# Tuning a minibinder against the ribonuclease VapC

Target, ribonuclease VapC: MRPSRPTRARRHWLGRQSPQNAARAVSQTVIVVDTSVWVEFFRRRDHPVVTTLKALIGRGAELATTEAVLMEVFAGASSAEDLARIRSQLVALPILRLEGLADFEHAAQIYRTCRGAGNTIRSHVDCLIAVPVIRHGASLLHNDRDFETIARYSSLKVERP

Starting minibinder, 63 residues: MLTEEEIEEIVERYLKQSIEQLKGIIPMLEFILENSSDSDSEEDMEGIRRILKVAKEKLREVE

Computed backbone of the complex, before any changes:
Amino acid sequence: MRPSRPTRARRHWLGRQSPQNAARAVSQTVIVVDTSVWVEFFRRRDHPVVTTLKALIGRGAELATTEAVLMEVFAGASSAEDLARIRSQLVALPILRLEGLADFEHAAQIYRTCRGAGNTIRSHVDCLIAVPVIRHGASLLHNDRDFETIARYSSLKVERP
Amino acid sequence: MLTEEEIEEIVERYLKQSIEQLKGIIPMLEFILENSSDSDSEEDMEGIRRILKVAKEKLREVE
Repeated sequence: MRPSRPTRARRHWLGRQSPQNAARAVSQTVIVVDTSVWVEFFRRRDHPVVTTLKALIGRGAELATTEAVLMEVFAGASSAEDLARIRSQLVALPILRLEGLADFEHAAQIYRTCRGAGNTIRSHVDCLIAVPVIRHGASLLHNDRDFETIARYSSLKVERP
Repeated sequence: MLTEEEIEEIVERYLKQSIEQLKGIIPMLEFILENSSDSDSEEDMEGIRRILKVAKEKLREVE
């Protein structure tokens, strides 16, 4: 049996600091933007949540979307021309995907937990949005009070304007 | 305020995912600038203008 020598690890510990650790400590890096924000944004509303979205973009925040958010935004487009324009902008974002039946079961459990606490979520889709956000350790920018309820009864993190 | 190096890193992040993502962010940034309001800080709008400028420059280099 050859003896194990911890020589490489010891030398590296003796006075090196990793710049990546400092950068990682600075910020939360991925923010999912909910349908309720995109609706205000594309309607050109002067709303605090839209101001927050613009600020995040101007500061270089990493944004993402989900399949359920895309479905809701696309379904709400007022014309084929608006749909094409909206689609071209939103598919530019990384998509945090639902991954099989387990994610649907997780969404159902979030819904049931909220209901059991006396808070019926108005849309099951909100629970489906929350799941990939939670699994990726991301946060959610929203304009829908149901996400505050979901965050209270799950590990969903929400952005504060 | 973002540095020039940080601006380039942001644009490279979009390009490294795909040229389609770089192409898609440009009209989003343009939409923001066309619909800015008094509620938007000048510093954040300048950040958007600088990101847009570099994104357009990078797109020309790779097309």

The site on VapC was largely helical. It offered nonpolar side chains, including Trp38, Phe41, Phe42, Ile57 and Ala92, and charges at Arg44, Asp46, Lys54, Arg59 and Glu62. The second of the binder's three helices laid Met28, Phe31 and Ile32 against the target's aromatic residues. The loop after it met target Asp46 and Lys54, while the first and third helices lay along the target's stretch from Lys54 to Glu62.

All structures here were generated by a model, and the effects on binding were predicted from them, not measured. Every replacement was made in the binder, and each step was built on and compared with the best design so far.

Step 1. Asp40His/Gly47Asn weakened predicted binding. In the binder's loop, Asp40 had formed a salt bridge with target Lys54. Histidine, lacking the negative charge, only rested against target Thr51 and Lys54. Asn47 in helix 3 gained a hydrogen bond to the backbone of target Gly58, but binder Ser37 lost its bond to target Asp46, and packing by binder Met45 and Ile51 loosened. These losses probably outweighed the new bond, and the starting design stayed.

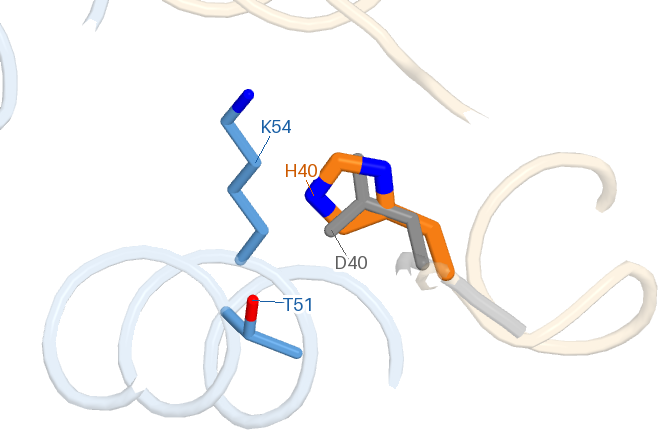
Asp40His, with the old side chain in gray, the new one in orange, and target Thr51 and Lys54 in blue. These views use one predicted model apiece and draw its polar contacts as dashes; the text follows the consensus of the predictions, so the two can differ.

Step 2. Gln17Tyr/Pro27Lys strengthened predicted binding. In helix 1, Gln17 had grazed target Glu62 and Pro94, and the tyrosine found no lasting partner. In helix 2, Pro27 had touched target Gln89, whereas lysine lay against Ser88. Binder Ile10 also reached target Val26, and binder Asn35 lost its hydrogen bond to target Arg44. Proline lacks the backbone hydrogen that a helix uses for bonding, so removing it may have steadied the fold, although neither replacement was tested alone. Both were carried forward.

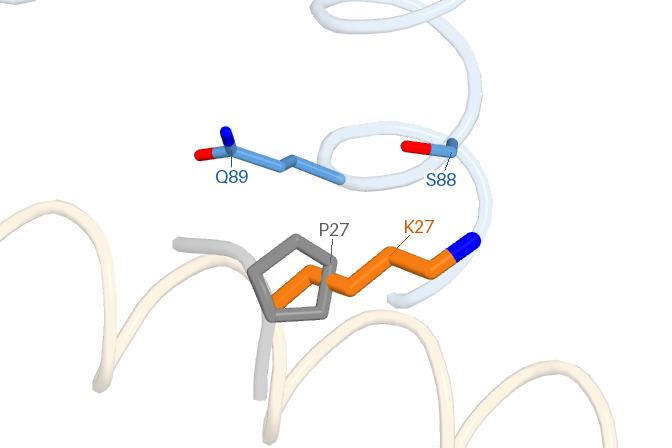
Pro27Lys beside target Ser88 and Gln89.

Step 3. Lys16Ser was predicted to be helpful. Neither side chain at this helix 1 position held a steady contact with VapC. Elsewhere, binder Tyr17 now hydrogen-bonded to target Glu62 and leaned on Pro94, and binder Phe31 reached target Gln89. The benefit therefore seems to have been indirect, perhaps a small change in how the helices settled. Ser16 joined the best design so far.

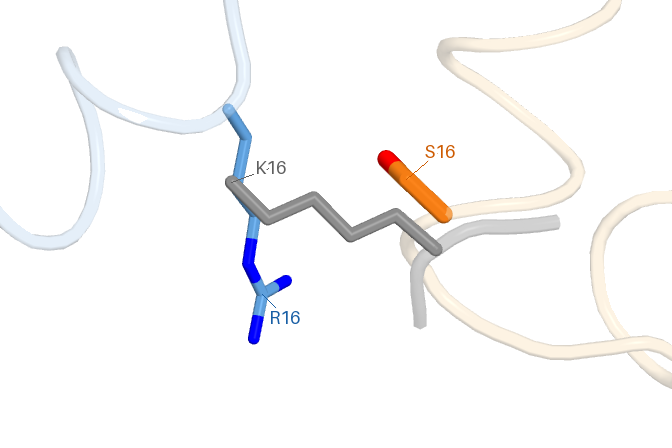
Lys16Ser in the binder, shown with the target's Arg16.

Step 4. Ser37Thr/Ile48Val left predicted binding about the same. Threonine preserved the loop hydroxyl and its hydrogen bond to target Asp46, adding some packing there. In helix 3, Ile48 had covered target Lys54, Ile57 and Gly58, while the shorter valine only skimmed Lys54 and Gly58. The effects may have cancelled, or both may have been small. Neither replacement was kept.

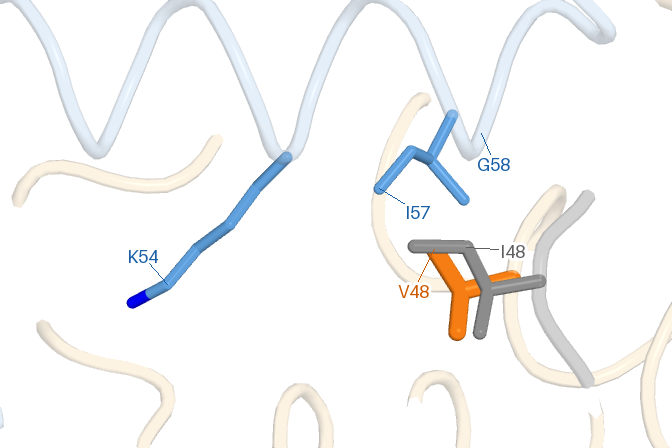
Ile48Val with target Lys54, Ile57 and Gly58.

Step 5. Gly24Ile produced a large predicted loss. This helix 2 glycine had lain just within reach of target Ser88, Gln89 and Ala92. Isoleucine pressed against those residues, but binder Lys27 came away from target Ser88, and binder Met28 from target Trp38. The likely reading is that glycine allowed a close approach and the branched side chain acted as a wedge, making its own contacts at its neighbours' expense. Gly24 stayed.

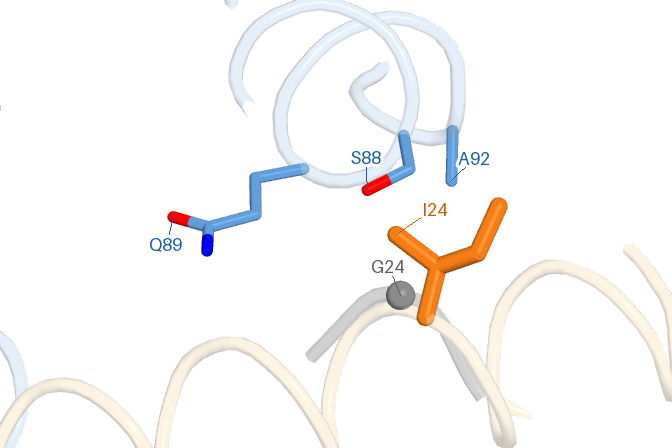
Gly24Ile facing target Ser88, Gln89 and Ala92.

Step 6. Ser37Asp/Asp44Gln underperformed in silico. In the loop, a hydrogen bond to target Asp46 gave way to a negative charge close to that same acid. In helix 3, glutamine still touched target Ala55 but could not keep the aspartate's salt bridge with target Arg59. Binder Asn35 also lost its backbone hydrogen bond with target Lys54. Both replacements worsened the charge match, so either could have been responsible, and both were discarded.

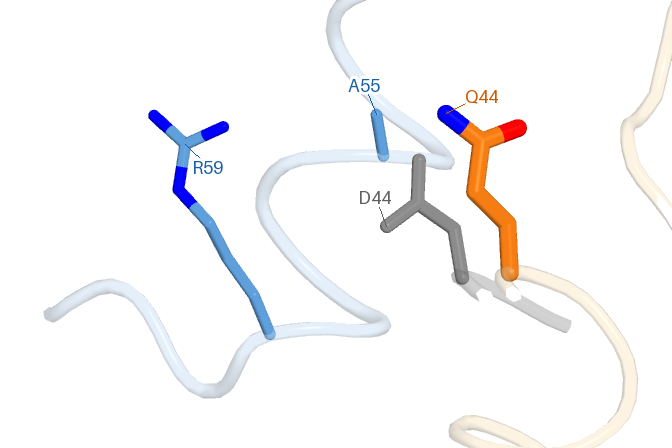
Asp44Gln near target Ala55 and Arg59.

Step 7. Glu6Leu/Tyr17Arg made little difference in the model. In helix 1, Glu6 had rested on target Arg24 and Ala25, which leucine merely brushed. Arg17 kept the tyrosine's contact with target Pro94 and replaced its hydrogen bond to target Glu62 with a salt bridge. Exposed charge pairs compete with water and often yield little, which may have applied here. The best design so far was unchanged.

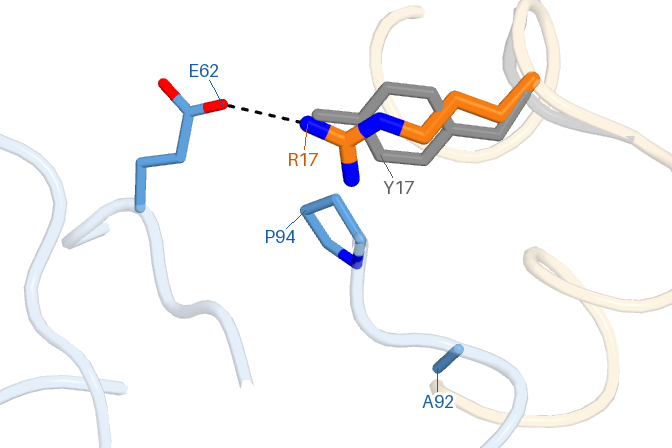
Tyr17Arg with target Glu62, Ala92 and Pro94, the old binder superimposed on the new pose.

Step 8. Ile25Phe/Ile51Gln made the design more likely to bind, by the model. At position 25 in helix 2, phenylalanine had as little contact with target Ala92 as isoleucine had. In helix 3, Ile51 had scarcely reached target Ile57 and Gly58, whereas glutamine hydrogen-bonded to their backbone. An amide suits exposed peptide groups, making Gln51 the more visible explanation, though a contribution from Phe25 cannot be excluded. The pair was carried forward despite some lost contacts, including the bond from binder Tyr17 to target Glu62.

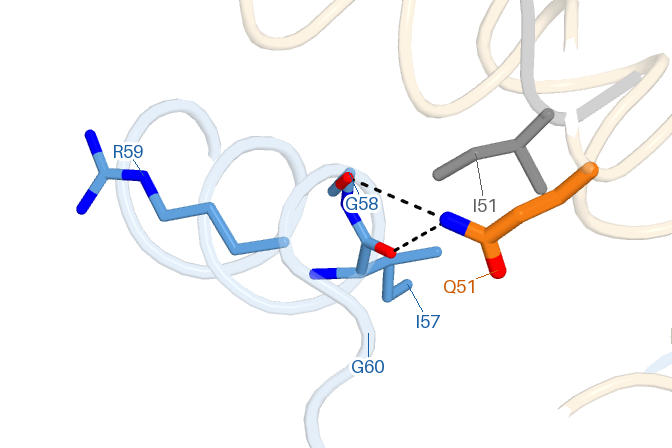
Ile51Gln alongside target Ile57, Gly58, Arg59 and Gly60.

Step 9. Thr3Asp/Asn35Glu was predicted to be harmless but no help. Position 3, in the binder's opening loop, had no stable target partner before or after. In helix 2, Glu35 stayed against target Arg44 but lacked the backbone hydrogen bond that Asn35 had made with target Lys54. Meanwhile, target Arg44 gained a salt bridge with binder Glu34 and a bond to the backbone of binder Phe31. The trade appeared even and was not adopted.

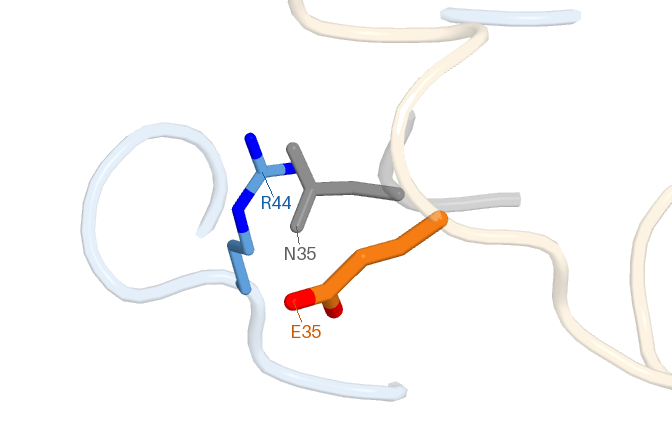
Asn35Glu next to target Arg44.

Step 10. With Gln21Phe/Ser39Lys, predicted binding was weaker. Gln21 in helix 2 had both touched target Ala92 and hydrogen-bonded to its backbone, and phenylalanine could supply only the packing. In the loop, lysine exchanged the serine's hydrogen bond to target Asp46 for a salt bridge. Losing the backbone bond was a plausible cost, as was restraining a long, flexible lysine. Both replacements were dropped.

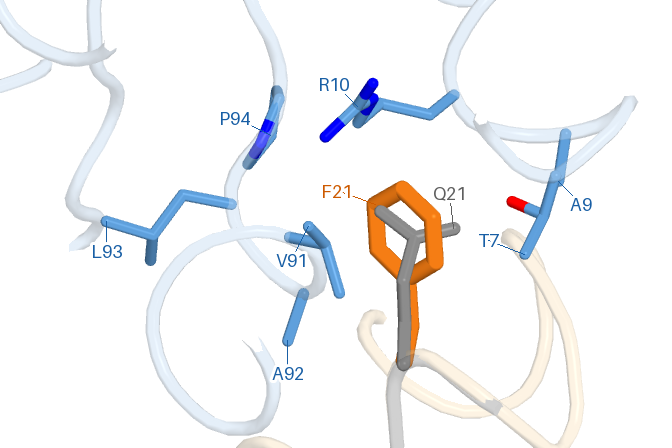
Gln21Phe with target residues including Val91, Ala92, Leu93 and Pro94, the old binder overlaid on the new pose.

Step 11. Phe25Met/Ile48Leu was predicted to be harmful. Methionine in helix 2 made fuller contact with target Ala92, and leucine in helix 3 met target Ile57 and Gly58 as isoleucine had. However, binder Tyr14 and Tyr17 left target Ala92 and Pro94, respectively, and binder Gln21 lost its backbone bond to Ala92. Crowding around that alanine may have cost more than a new salt bridge from binder Glu20 to target Arg87 returned. The pair was set aside.

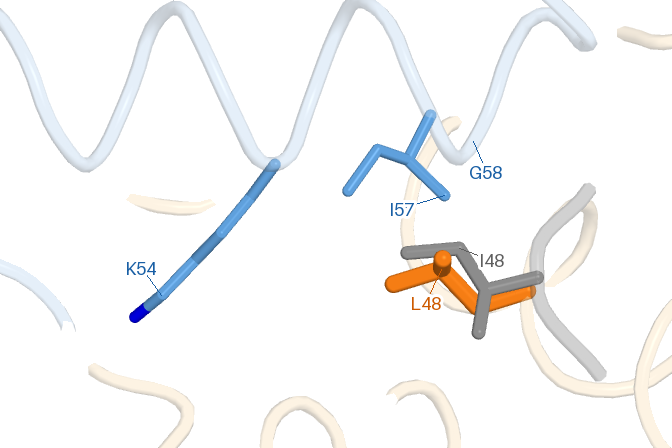
Ile48Leu against target Lys54, Ile57 and Gly58.

Step 12. Leu29Tyr left the design less likely to bind, by the model. The larger helix 2 side chain settled on target Ile57, which leucine had hardly reached, and binder Phe25 gained contact with target Ala92 and Leu93. In exchange, binder Tyr14 lost target Ala92 and binder Phe31 lost target Gln89. The added bulk seems to have disturbed the existing fit, and Leu29 was retained.

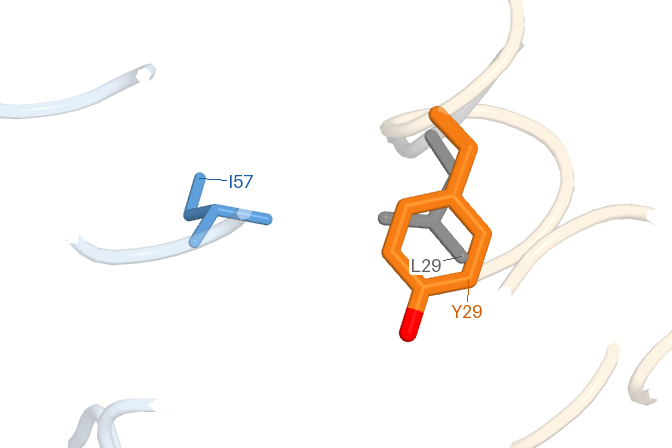
Leu29Tyr beside target Ile57.

Step 13. Glu20Ala was neutral in silico. Glutamate and alanine alike made only glancing contact with target Val91 from helix 2. Removing the charge and most of the side chain had so little effect that this position probably contributed little to the interface. The best design so far kept Glu20.

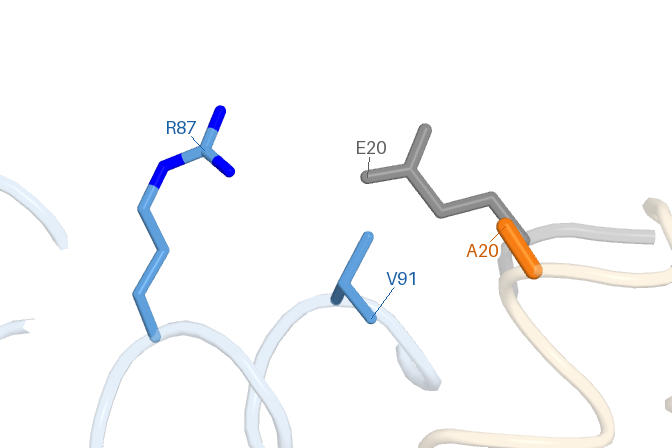
Glu20Ala with target Arg87 and Val91.

Step 14. Glu6Val/Phe31His brought neither a predicted gain nor a loss. In helix 1, valine gave up the glutamate's contact with target Val26 and just grazed Ala25. In helix 2, Phe31 had nestled among target Phe41, Phe42, Arg44 and Gln89. Histidine kept only Phe41 and Gln89, but its polar ring added a hydrogen bond to the Phe41 backbone, which may have offset the lost packing. Neither replacement went forward.

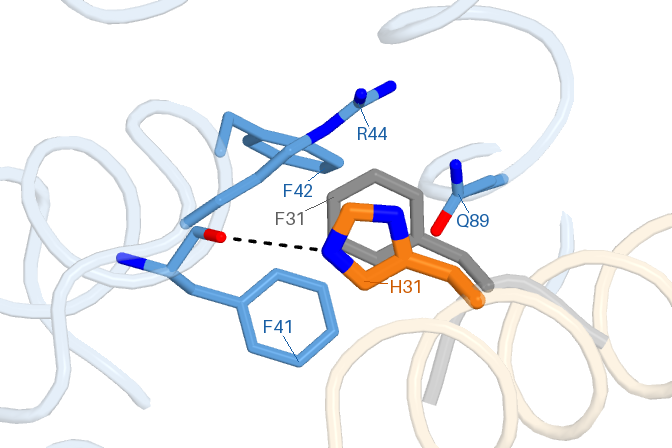
Phe31His among target Phe41, Phe42, Arg44 and Gln89.

Step 15. After Ile10Val, predicted binding was essentially unchanged. Both side chains sat against target Gly60 from helix 1, suggesting that this contact did not need isoleucine's extra carbon. With nothing gained, Ile10 remained.

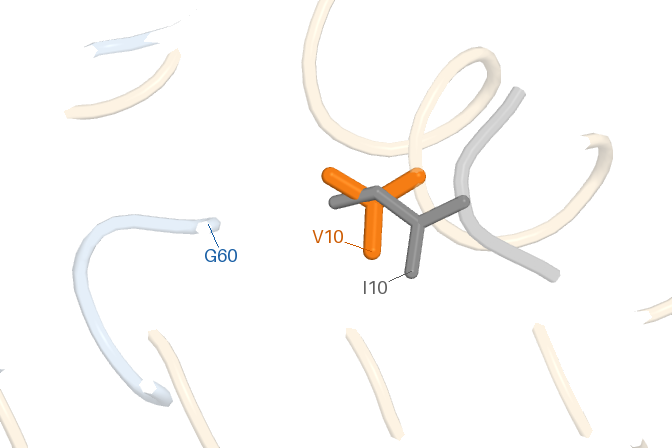
Ile10Val near target Gly60.

Step 16. Tyr14Val resulted in a predicted loss. The tyrosine had reached from helix 1 to target Ala92, whereas valine held no lasting contact, and the binder shifted on the target. Binder Tyr17 parted from target Pro94, binder Phe31 from target Gln89, and binder Gln21 lost its bond to the Ala92 backbone. The large ring probably helped set the position of the whole binder, and it was kept.

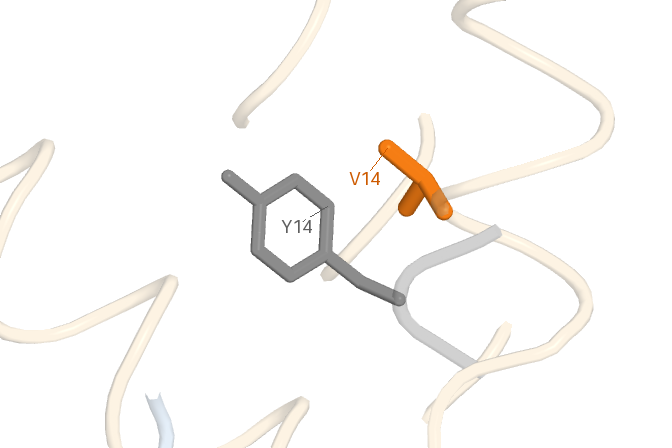
Tyr14Val, with the old binder laid over the new pose and no target residue near enough to draw.

Step 17. Glu20Phe/Phe31Leu underperformed the best design so far in silico. In helix 2, Phe20 gained packing against target Val91 and Ala92, while Leu31 kept target Phe41 and Gln89 but lost Phe42 and Arg44. Histidine had lost the same partners in step 14, but leucine offered neither a ring nor a compensating hydrogen bond. Bulk at position 20 could also have been to blame, since binder Tyr14 was no longer on target Ala92, nor binder Lys27 on target Ser88. Binder Gln51 lost its bond to target Gly58 as well, and the pair was rejected.

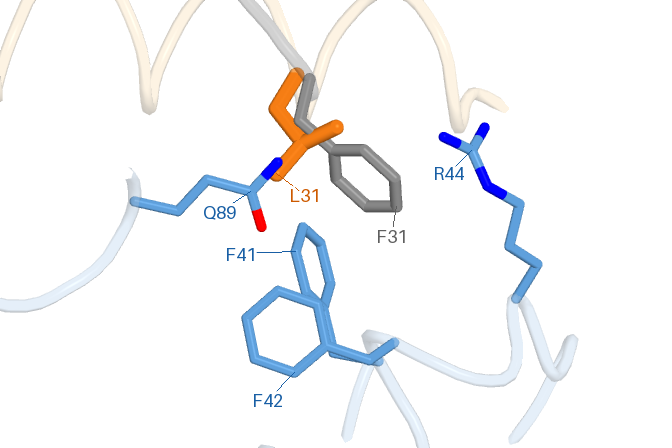
Phe31Leu with target Phe41, Phe42, Arg44 and Gln89.

The best design overall came from step 8 and carried Lys16Ser/Gln17Tyr/Ile25Phe/Pro27Lys/Ile51Gln. Its predicted binding was far stronger than that of the starting design, and its interface was modelled with confidence.

Final sequence: MLTEEEIEEIVERYLSYSIEQLKGFIKMLEFILENSSDSDSEEDMEGIRRQLKVAKEKLREVE

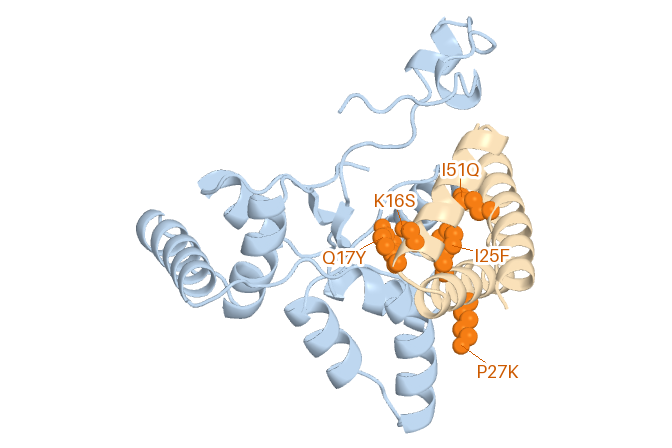
The final complex, with VapC in pale blue, the binder in pale orange, and side chains that differ from the start as orange spheres.

Against VapC, the predictions favor a binder whose second helix lies close to the target. That means glycine at position 24, nonpolar Met28 and Ile32 against target Trp38, Phe41 and Ile57, and probably a ring at 31. They also favor a large side chain such as Tyr14 reaching target Ala92, and appear to reward amides at 21 and 51 that bond to the target's backbone. Serine at binder position 16 was preferred to lysine without any steady target contact, while Tyr17, Phe25, Lys27 and Gln51 earned their places only in pairs.

For the charged part of the site, the favored designs place binder Asp40 and Asp44 opposite target Lys54 and Arg59, with hydroxyls at 37 and 39 facing target Asp46, though this evidence also comes from paired replacements. The predictions argue against neutralizing those binder acids, putting another acid beside target Asp46, shrinking Tyr14, or adding bulk at binder position 29 and especially 24. In these models, extra packing by one side chain tended not to pay when it displaced established contacts around target Ser88, Gln89 and Ala92.